# Interface edits in a nanobody designed against Fluviicola thiamine monophosphate synthase

The target was thiamine monophosphate synthase from Fluviicola.

Target sequence: MLIVISDSDFRPDEAVIVNELFQAGLDLFHIRKYGASEEALLKLVDSIDAKNYSKLVLHHDHEWGKSIGLNRFHYSEKDRKTWYEEDWKGMNSECIYSTSVHSVEEYNELANHFSYAFLSPVFDSISKSDYKAVKFDFSKRQNKETKLIGLGGIQADNVNQAIQMGFDGAALLGAIWNNPNPINEWKLCRDVISQFPLRRGIKGEEV

Starting nanobody, numbered sequentially along the chain: QVQLVESGGGLVQPGRSLRLSCAASGYKFRNLAMAWYRQAPGKQRELVASIFHNGITNYADSVKGRFTISRDNGKNTVYLQMNSLKPEDTAVYYCNVRHTDYWGQGTQVTVSS

This is the structural model for those sequences.
Amino acid sequence: MLIVISDSDFRPDEAVIVNELFQAGLDLFHIRKYGASEEALLKLVDSIDAKNYSKLVLHHDHEWGKSIGLNRFHYSEKDRKTWYEEDWKGMNSECIYSTSVHSVEEYNELANHFSYAFLSPVFDSISKSDYKAVKFDFSKRQNKETKLIGLGGIQADNVNQAIQMGFDGAALLGAIWNNPNPINEWKLCRDVISQFPLRRGIKGEEV
Amino acid sequence: QVQLVESGGGLVQPGRSLRLSCAASGYKFRNLAMAWYRQAPGKQRELVASIFHNGITNYADSVKGRFTISRDNGKNTVYLQMNSLKPEDTAVYYCNVRHTDYWGQGTQVTVSS
Repeated sequence: MLIVISDSDFRPDEAVIVNELFQAGLDLFHIRKYGASEEALLKLVDSIDAKNYSKLVLHHDHEWGKSIGLNRFHYSEKDRKTWYEEDWKGMNSECIYSTSVHSVEEYNELANHFSYAFLSPVFDSISKSDYKAVKFDFSKRQNKETKLIGLGGIQADNVNQAIQMGFDGAALLGAIWNNPNPINEWKLCRDVISQFPLRRGIKGEEV
Repeated sequence: QVQLVESGGGLVQPGRSLRLSCAASGYKFRNLAMAWYRQAPGKQRELVASIFHNGITNYADSVKGRFTISRDNGKNTVYLQMNSLKPEDTAVYYCNVRHTDYWGQGTQVTVSS
């Protein structure tokens, strides 16, 4: 599984890039635009080829997203805990859910409602030394129900390492949106992943 | 917030046609993704057809080529044209704002053999 997460801001050509990524075999596109209006979000969705609407994952405004026909929703660690406290109110068997975790222990404790979870950060970028990758102990992995997707600092020259650590896939963010050639970067990641004897499927093909 | 009222169900002979209507009120209909579901006695509710706000449609394999979903945003109404009806199409048909808890009360369609 190879996922792309949107930039927090709307970008020129964003939909063009996303459509080209889907043509190249992108599995899922995560829309993370906190504070965006419904009008701006709908404009983005309308600009994506409709055959790929089932591959769009909305990080927020979940009830609105359902009402326009989206069926994939991501819950942050904080939102997941609130959702648990609400006894999973509004959970729909036709929808597919994902979440974020920050430790293997948290991943192991996930309720069996999530198709996959992001575990972050896998790699750091050079900074003031305060943003370092977390060393994850995959020998303690016990969850067999939820796919585990690496997030944080992943790009073509290190995605091999992420898969070798034991991730079922990877999510890209800065490697795409801070790159003058995002389609080429994505294809390099795809080609590296294809060298591993792992099967990566999209759960949204259920229903 | 949204109220859905189905109509157009009834008893028909195999091979005939029916047109179901779903009138929506209390919300901005033109942005909604709408769906028809059906539930036969003793079976789980299943998706029949759906239509996005921009007119893109999807159909269950069992109804492709026979059923047509459409919408009239001026009348806040979604339709299901059901042609070449078969006894297997006998069910209660429900209108729904796709993936939400907004459901109509249902309309019975009976195809007598």

All structures and binding outcomes described here were computed, and none was confirmed by experiment.

## The CDR contacts around target Ser67

The first variant carried serine in place of Ala33 in the binder's CDR1. Binding was expected to fall sharply relative to the starting design, which remained the incumbent. Ala33 had formed a main-chain hydrogen bond with the backbone of target Ser67 and rested against target Ile68, whereas the variant could not be placed reliably. Serine can make the same backbone bond, so the cost may have come from bringing a hydroxyl into a close, nonpolar contact.

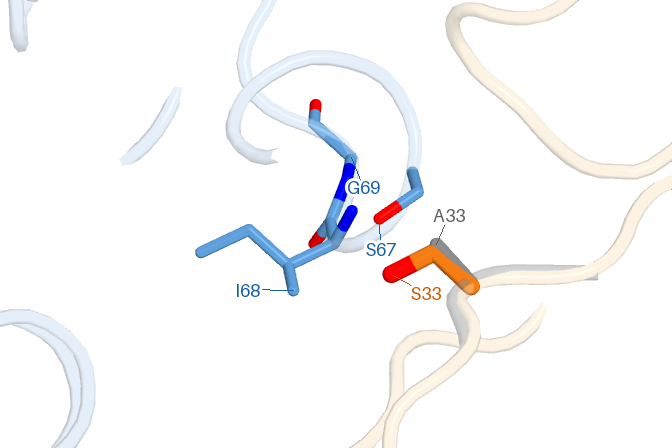
Serine in place of Ala33, overlaid on the incumbent's pose near target Ser67, Ile68 and Gly69, with the old side chain gray, the new one orange and target residues blue. Only one of the repeated predictions is pictured each time, with dashes for its possible hydrogen bonds; some don't hold up in repeat predictions, and the text doesn't count them.

Threonine in place of Asn31, leucine in place of Phe52 and asparagine in place of His99 together greatly weakened predicted binding. In the incumbent, Asn31 lay against target Leu42, Phe52 of CDR2 covered target Tyr53 and Gly69, and His99 of CDR3 met target Lys66, Gly69, Asn71 and Cys95. No dependable pose emerged for the variant. Removing the aromatic rings plausibly cost packing surface, although the effects of the edits could not be separated.

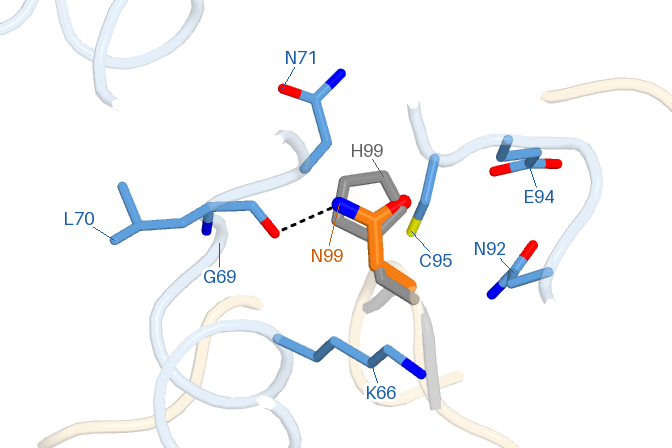
Asparagine in place of His99, shown with target residues including Lys66, Gly69, Asn71 and Cys95.

With serine in place of Val97 in CDR3, the main finding was a much weaker predicted interaction. Valine had packed against target Ser67, and the variant's binding mode was uncertain. The smaller, polar serine may have been unable to fill that contact or to support the base of the loop.

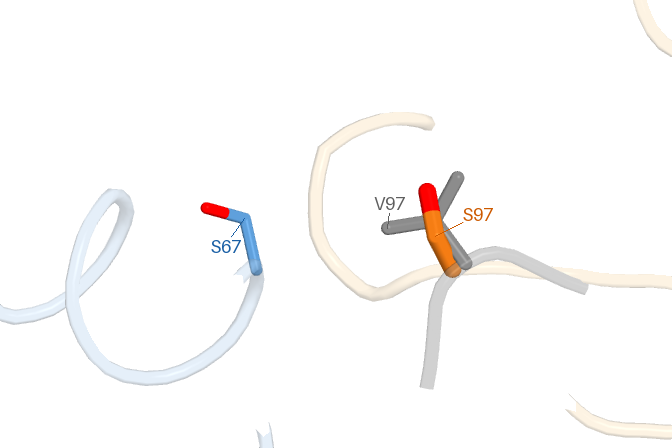
Serine in place of Val97, superimposed on the incumbent's pose beside target Ser67.

Histidine in place of Leu32, arginine in place of His53 and glutamine in place of His99 made for a far worse predicted binder, with no trustworthy pose. Leu32 had only grazed target Ser67, but the binder's His53 had lain against target Leu42 and Asp46 and hydrogen-bonded to the latter. Arginine can pair with aspartate, yet it may have been too long for this site. The loss of the ring at binder position 99 was another possible cause.

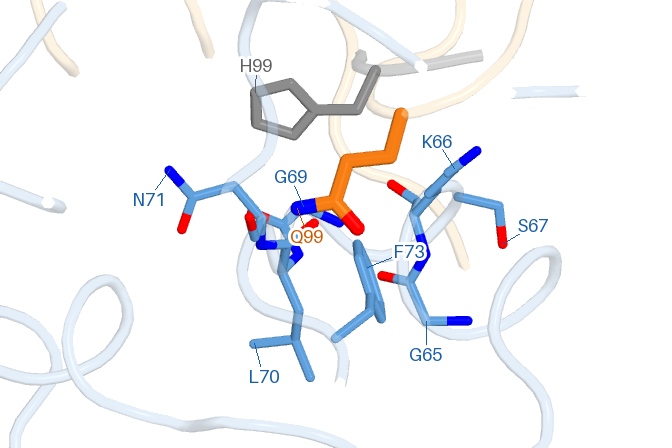
Glutamine in place of His99, laid onto the incumbent's pose near target Lys66, Ser67, Gly69, Leu70 and Asn71.

## CDR1 and CDR2 along the helical surface

Another variant combined serine in place of Asn31, tyrosine in place of Asn54 and leucine in place of Ile56. Its binding was expected to drop far below that of the incumbent. Asn31 had touched target Leu42, Asn54 had hydrogen-bonded to target Tyr53, and Ile56 had covered target Ala50. The new contacts could not be assigned with confidence. One possibility was that a bulky tyrosine could not reproduce the short polar link made by asparagine.

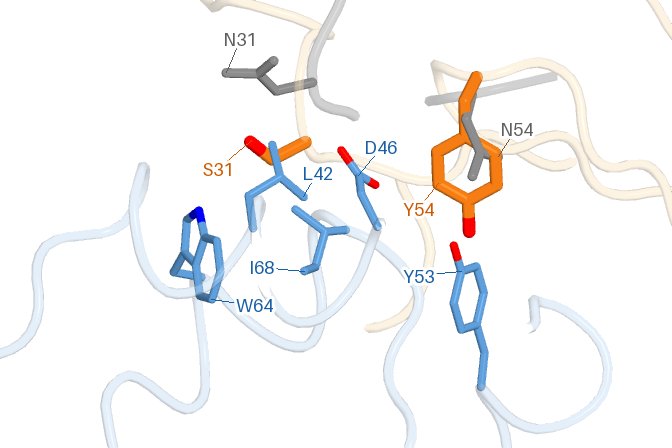
Tyrosine in place of Asn54 and serine in place of Asn31, overlaid on the incumbent's pose with target Leu42, Asp46, Tyr53, Trp64 and Ile68.

Glycine in place of Asn31, valine in place of Ala33 and valine in place of Phe52 severely weakened modelled binding and left the pose unresolved. Glycine offered no side chain to target Leu42, the valine at binder position 33 added branching beside target Ser67 and Ile68, and the other valine removed the ring facing target Tyr53 and Gly69. Crowding at one site or a gap at another could each have contributed.

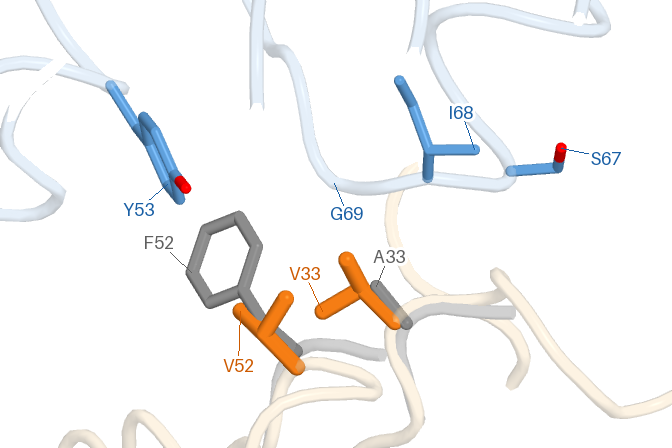
Valine in place of both Ala33 and Phe52, superimposed on the incumbent's pose with target Tyr53, Ser67, Ile68 and Gly69.

For leucine in place of Asn31 with arginine in place of Ile56, the key result was a large loss in predicted interaction strength. The original residues had contacted target Leu42 and Ala50, respectively, and the variant had no well-defined placement. Leucine would seem chemically suited to its nonpolar neighbour, whereas a long, charged arginine seemed a poor match for alanine, but neither edit was tested alone.

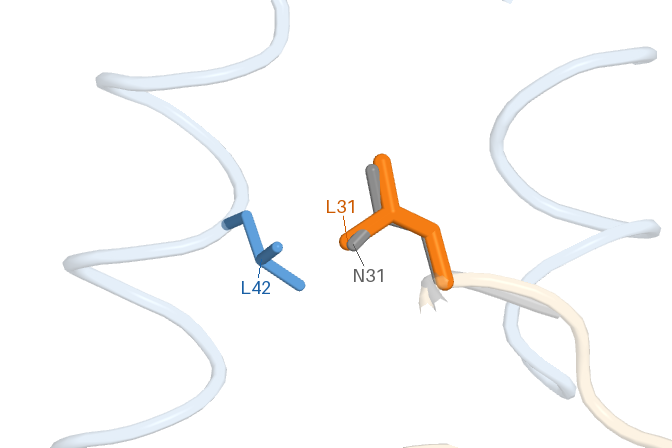
Leucine in place of Asn31, beside target Leu42.

Glutamate in place of Asn58 in CDR2 made for a better predicted binder, and this variant became the incumbent. Neither side chain maintained a contact with the target, so the contacts did not explain the gain.

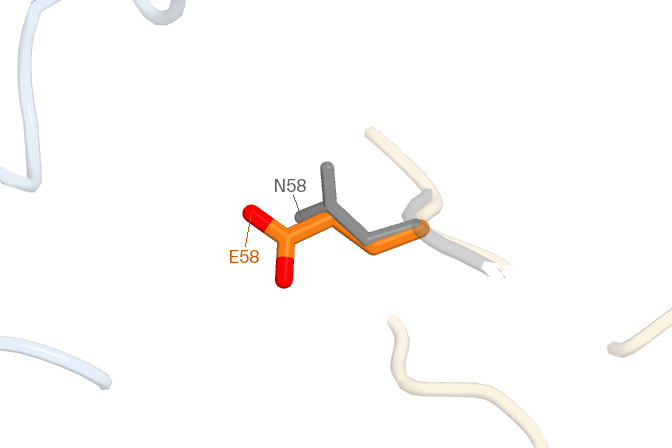
Glutamate in place of Asn58, with no target residue near enough to be drawn.

## The CDRs around the target loops at Gly69 and Glu94

Tyrosine in place of Phe52, asparagine in place of Glu58 and tyrosine in place of His99 were then introduced together. Binding was expected to increase greatly, and the variant became the incumbent, carrying both tyrosines forward with position 58 restored to its starting residue. Binder Asn58 made no steady contact, and Tyr52 covered target Tyr53 and Gly69 as phenylalanine had.

Binder Tyr99 retained the histidine's packing against target Lys66, Gly69, Asn71 and Cys95, along with the backbone hydrogen bond to target Asn92. It lost a hydrogen bond that His99 had made to target Glu94 in the preceding incumbent, but now packed against that residue and target Leu70. The larger ring may have filled the space between these loops more completely, although its contribution was not isolated.

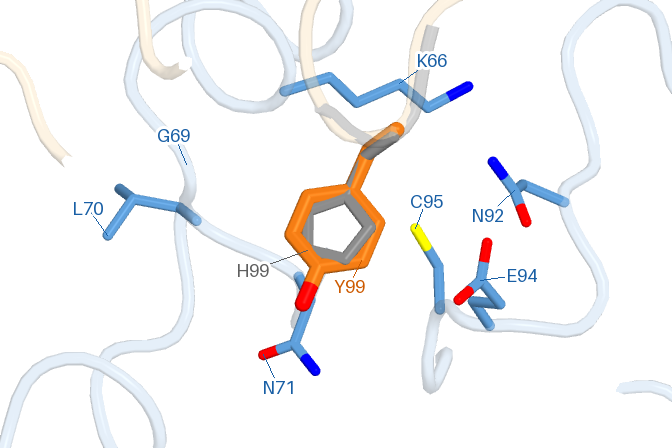
Tyrosine in place of His99, among target Lys66, Gly69, Leu70, Asn71, Asn92, Glu94 and Cys95.

Isoleucine in place of Tyr27, phenylalanine in place of Leu32 and valine in place of Tyr52 strongly reduced predicted binding, and no reliable complex was obtained. In CDR1, Tyr27 and Leu32 had only brushed target Glu38 and Ser67, respectively, while Tyr52 of CDR2 had rested on target Tyr53 and Gly69. As in the earlier combinations, an aliphatic residue at binder position 52 accompanied a large loss, suggesting that this surface preferred a flat ring.

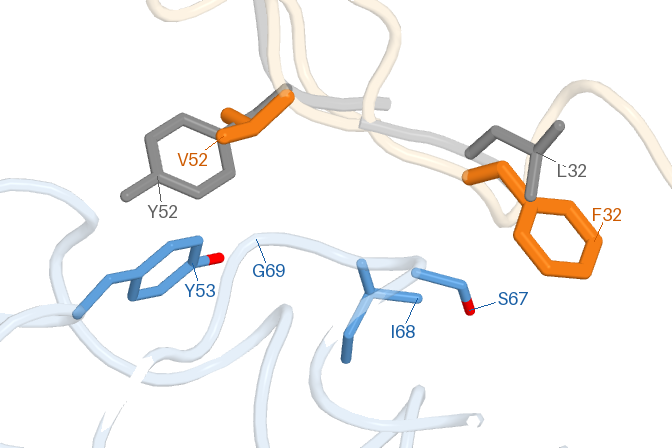
Valine in place of Tyr52 and phenylalanine in place of Leu32, with target Tyr53, Ser67, Ile68 and Gly69.

The point to note about lysine in place of Arg98 in CDR3 was that it greatly weakened the predicted interaction. Lysine preserved the arginine's salt bridge with target Glu94, and binder Tyr52 even gained a hydrogen bond to the backbone of target Gly69. The contacts therefore did not account for the loss.

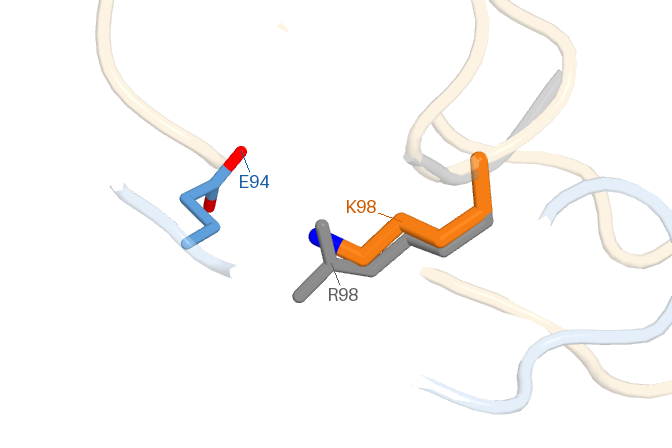
Lysine in place of Arg98, beside target Glu94.

Asparagine in place of Tyr99 made for a much poorer predicted binder. Tyrosine had spanned the target surface from Lys66 and Leu70 to Glu94 and Cys95, whereas the variant had no convincing pose. This single edit showed that the position mattered in its own right, probably because a small amide could not supply the ring's broad packing.

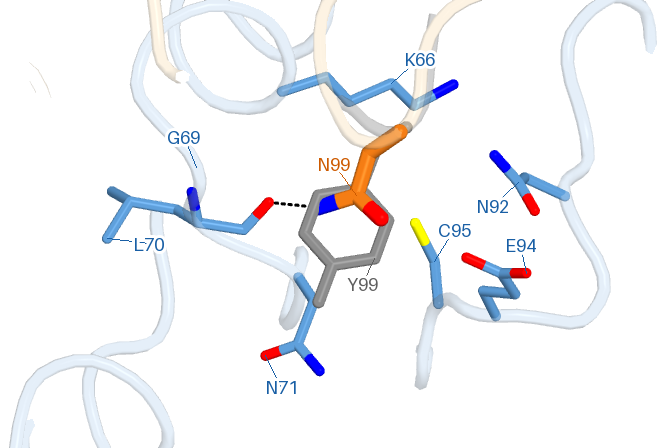
Asparagine in place of Tyr99, with target residues including Lys66, Leu70, Glu94 and Cys95.

## The Leu42 patch and the neighbouring aromatic sites

With aspartate in place of Asn31 and phenylalanine in place of both Tyr52 and Tyr99, binding was expected to decrease relative to the incumbent. Binder Asn31 had by then only skimmed target Leu42, Ser67 and Ile68, while Asp31 settled against target Leu42. Both phenylalanines kept the contacts of the tyrosines, which may explain why the loss was milder than in variants lacking a ring. The decline itself could have reflected the missing hydroxyls or the new charge beside a leucine.

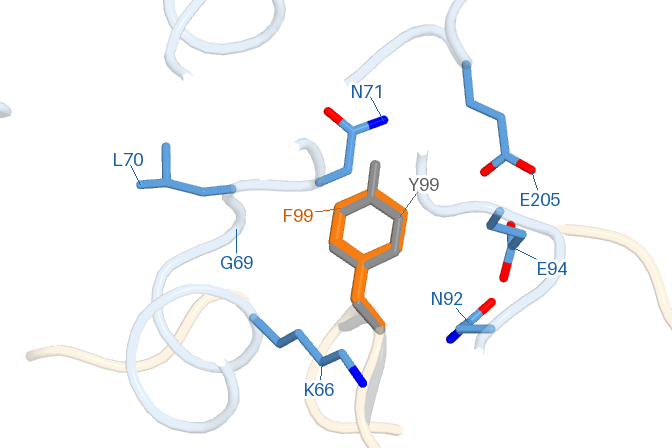
Phenylalanine in place of Tyr99, with target residues including Lys66, Gly69, Leu70, Asn71, Asn92 and Glu94.

Threonine in place of Asn31 together with tryptophan in place of Arg98 improved predicted binding, and both edits entered the incumbent. Thr31 packed against target Leu42, which the asparagine had scarcely reached, and its methyl group may have suited that nonpolar neighbour. Trp98 gave up the salt bridge with target Glu94 and made only glancing contact with target Lys66, Ser67 and Gly69. The salt bridge was thus dispensable in this combination, but the gain could not be assigned to either edit.

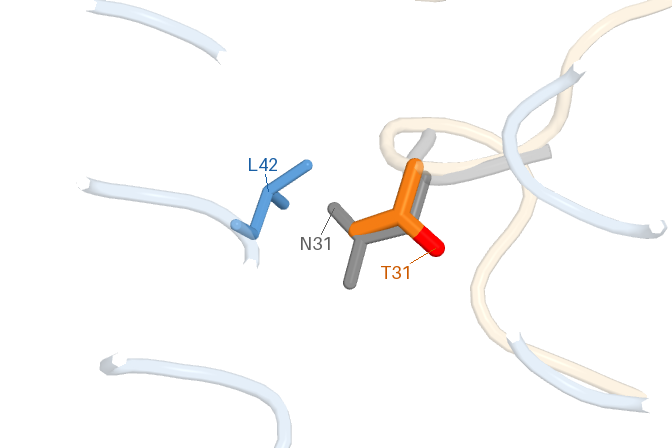
Threonine in place of Asn31, beside target Leu42.

For proline in place of Ala33, glutamate in place of Tyr52 and serine in place of Asn54, the central result was a far weaker predicted interaction with an uncertain pose, so the incumbent stood. Proline lacks an amide hydrogen and constrains the backbone, which could have disrupted the main-chain bond with target Ser67. Glutamate replaced the ring over target Tyr53 and Gly69 with a charge, and serine may have been too short to hydrogen-bond to target Tyr53.

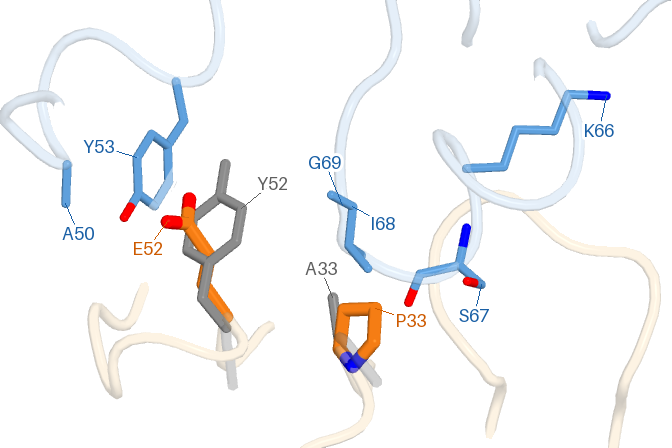
Proline in place of Ala33 and glutamate in place of Tyr52, laid onto the incumbent's pose with target Ala50, Tyr53 and Lys66 through Gly69.

## The interface as a whole

The best design carried threonine in place of Asn31, tyrosine in place of Phe52, tryptophan in place of Arg98 and tyrosine in place of His99. It was predicted to bind far better than the starting design, and its interface was modelled with confidence.

Final sequence: QVQLVESGGGLVQPGRSLRLSCAASGYKFRTLAMAWYRQAPGKQRELVASIYHNGITNYADSVKGRFTISRDNGKNTVYLQMNSLKPEDTAVYYCNVWYTDYWGQGTQVTVSS

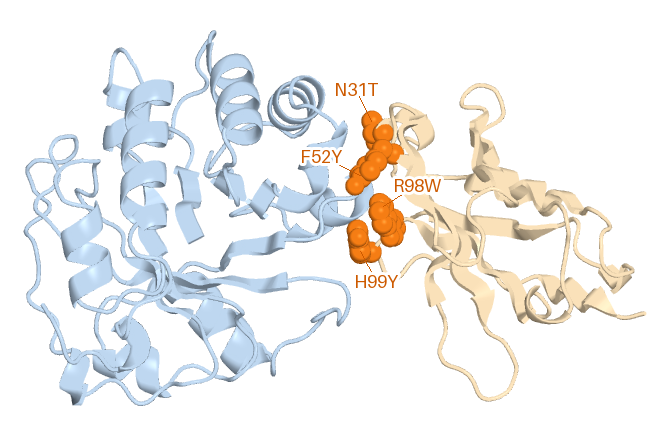
The whole final complex, with the target pale blue, the binder pale orange and the side chains that differ from the start shown as orange spheres.

The predictions favored aromatic residues at binder positions 52 and 99, with tyrosine at both in the best designs. Position 52 faced target Tyr53 and Gly69, while position 99, where the evidence was most direct, bridged the target loops around Leu70 and Glu94. They also favored retaining small, nonpolar Ala33 against target Ser67 and Ile68, and Val97 against target Ser67. Threonine at position 31, facing target Leu42, and tryptophan at position 98 were supported only as a pair.

Along the helical surface, the favored binder kept polar His53 and Asn54 for hydrogen bonds to target Asp46 and Tyr53, and nonpolar Ile56 for target Ala50, though these positions were varied only in combinations. Binder Tyr27 and framework Tyr37 hydrogen-bonded to target Glu38 and Glu94, respectively, and binder Thr100 lay against target Lys66 and Ser67, but their individual importance was untested.

The predictions argued most directly against serine at binder position 33 or 97, lysine at 98 and asparagine at 99. Combined edits also cautioned against removing the ring at 52 or placing valine or proline at 33.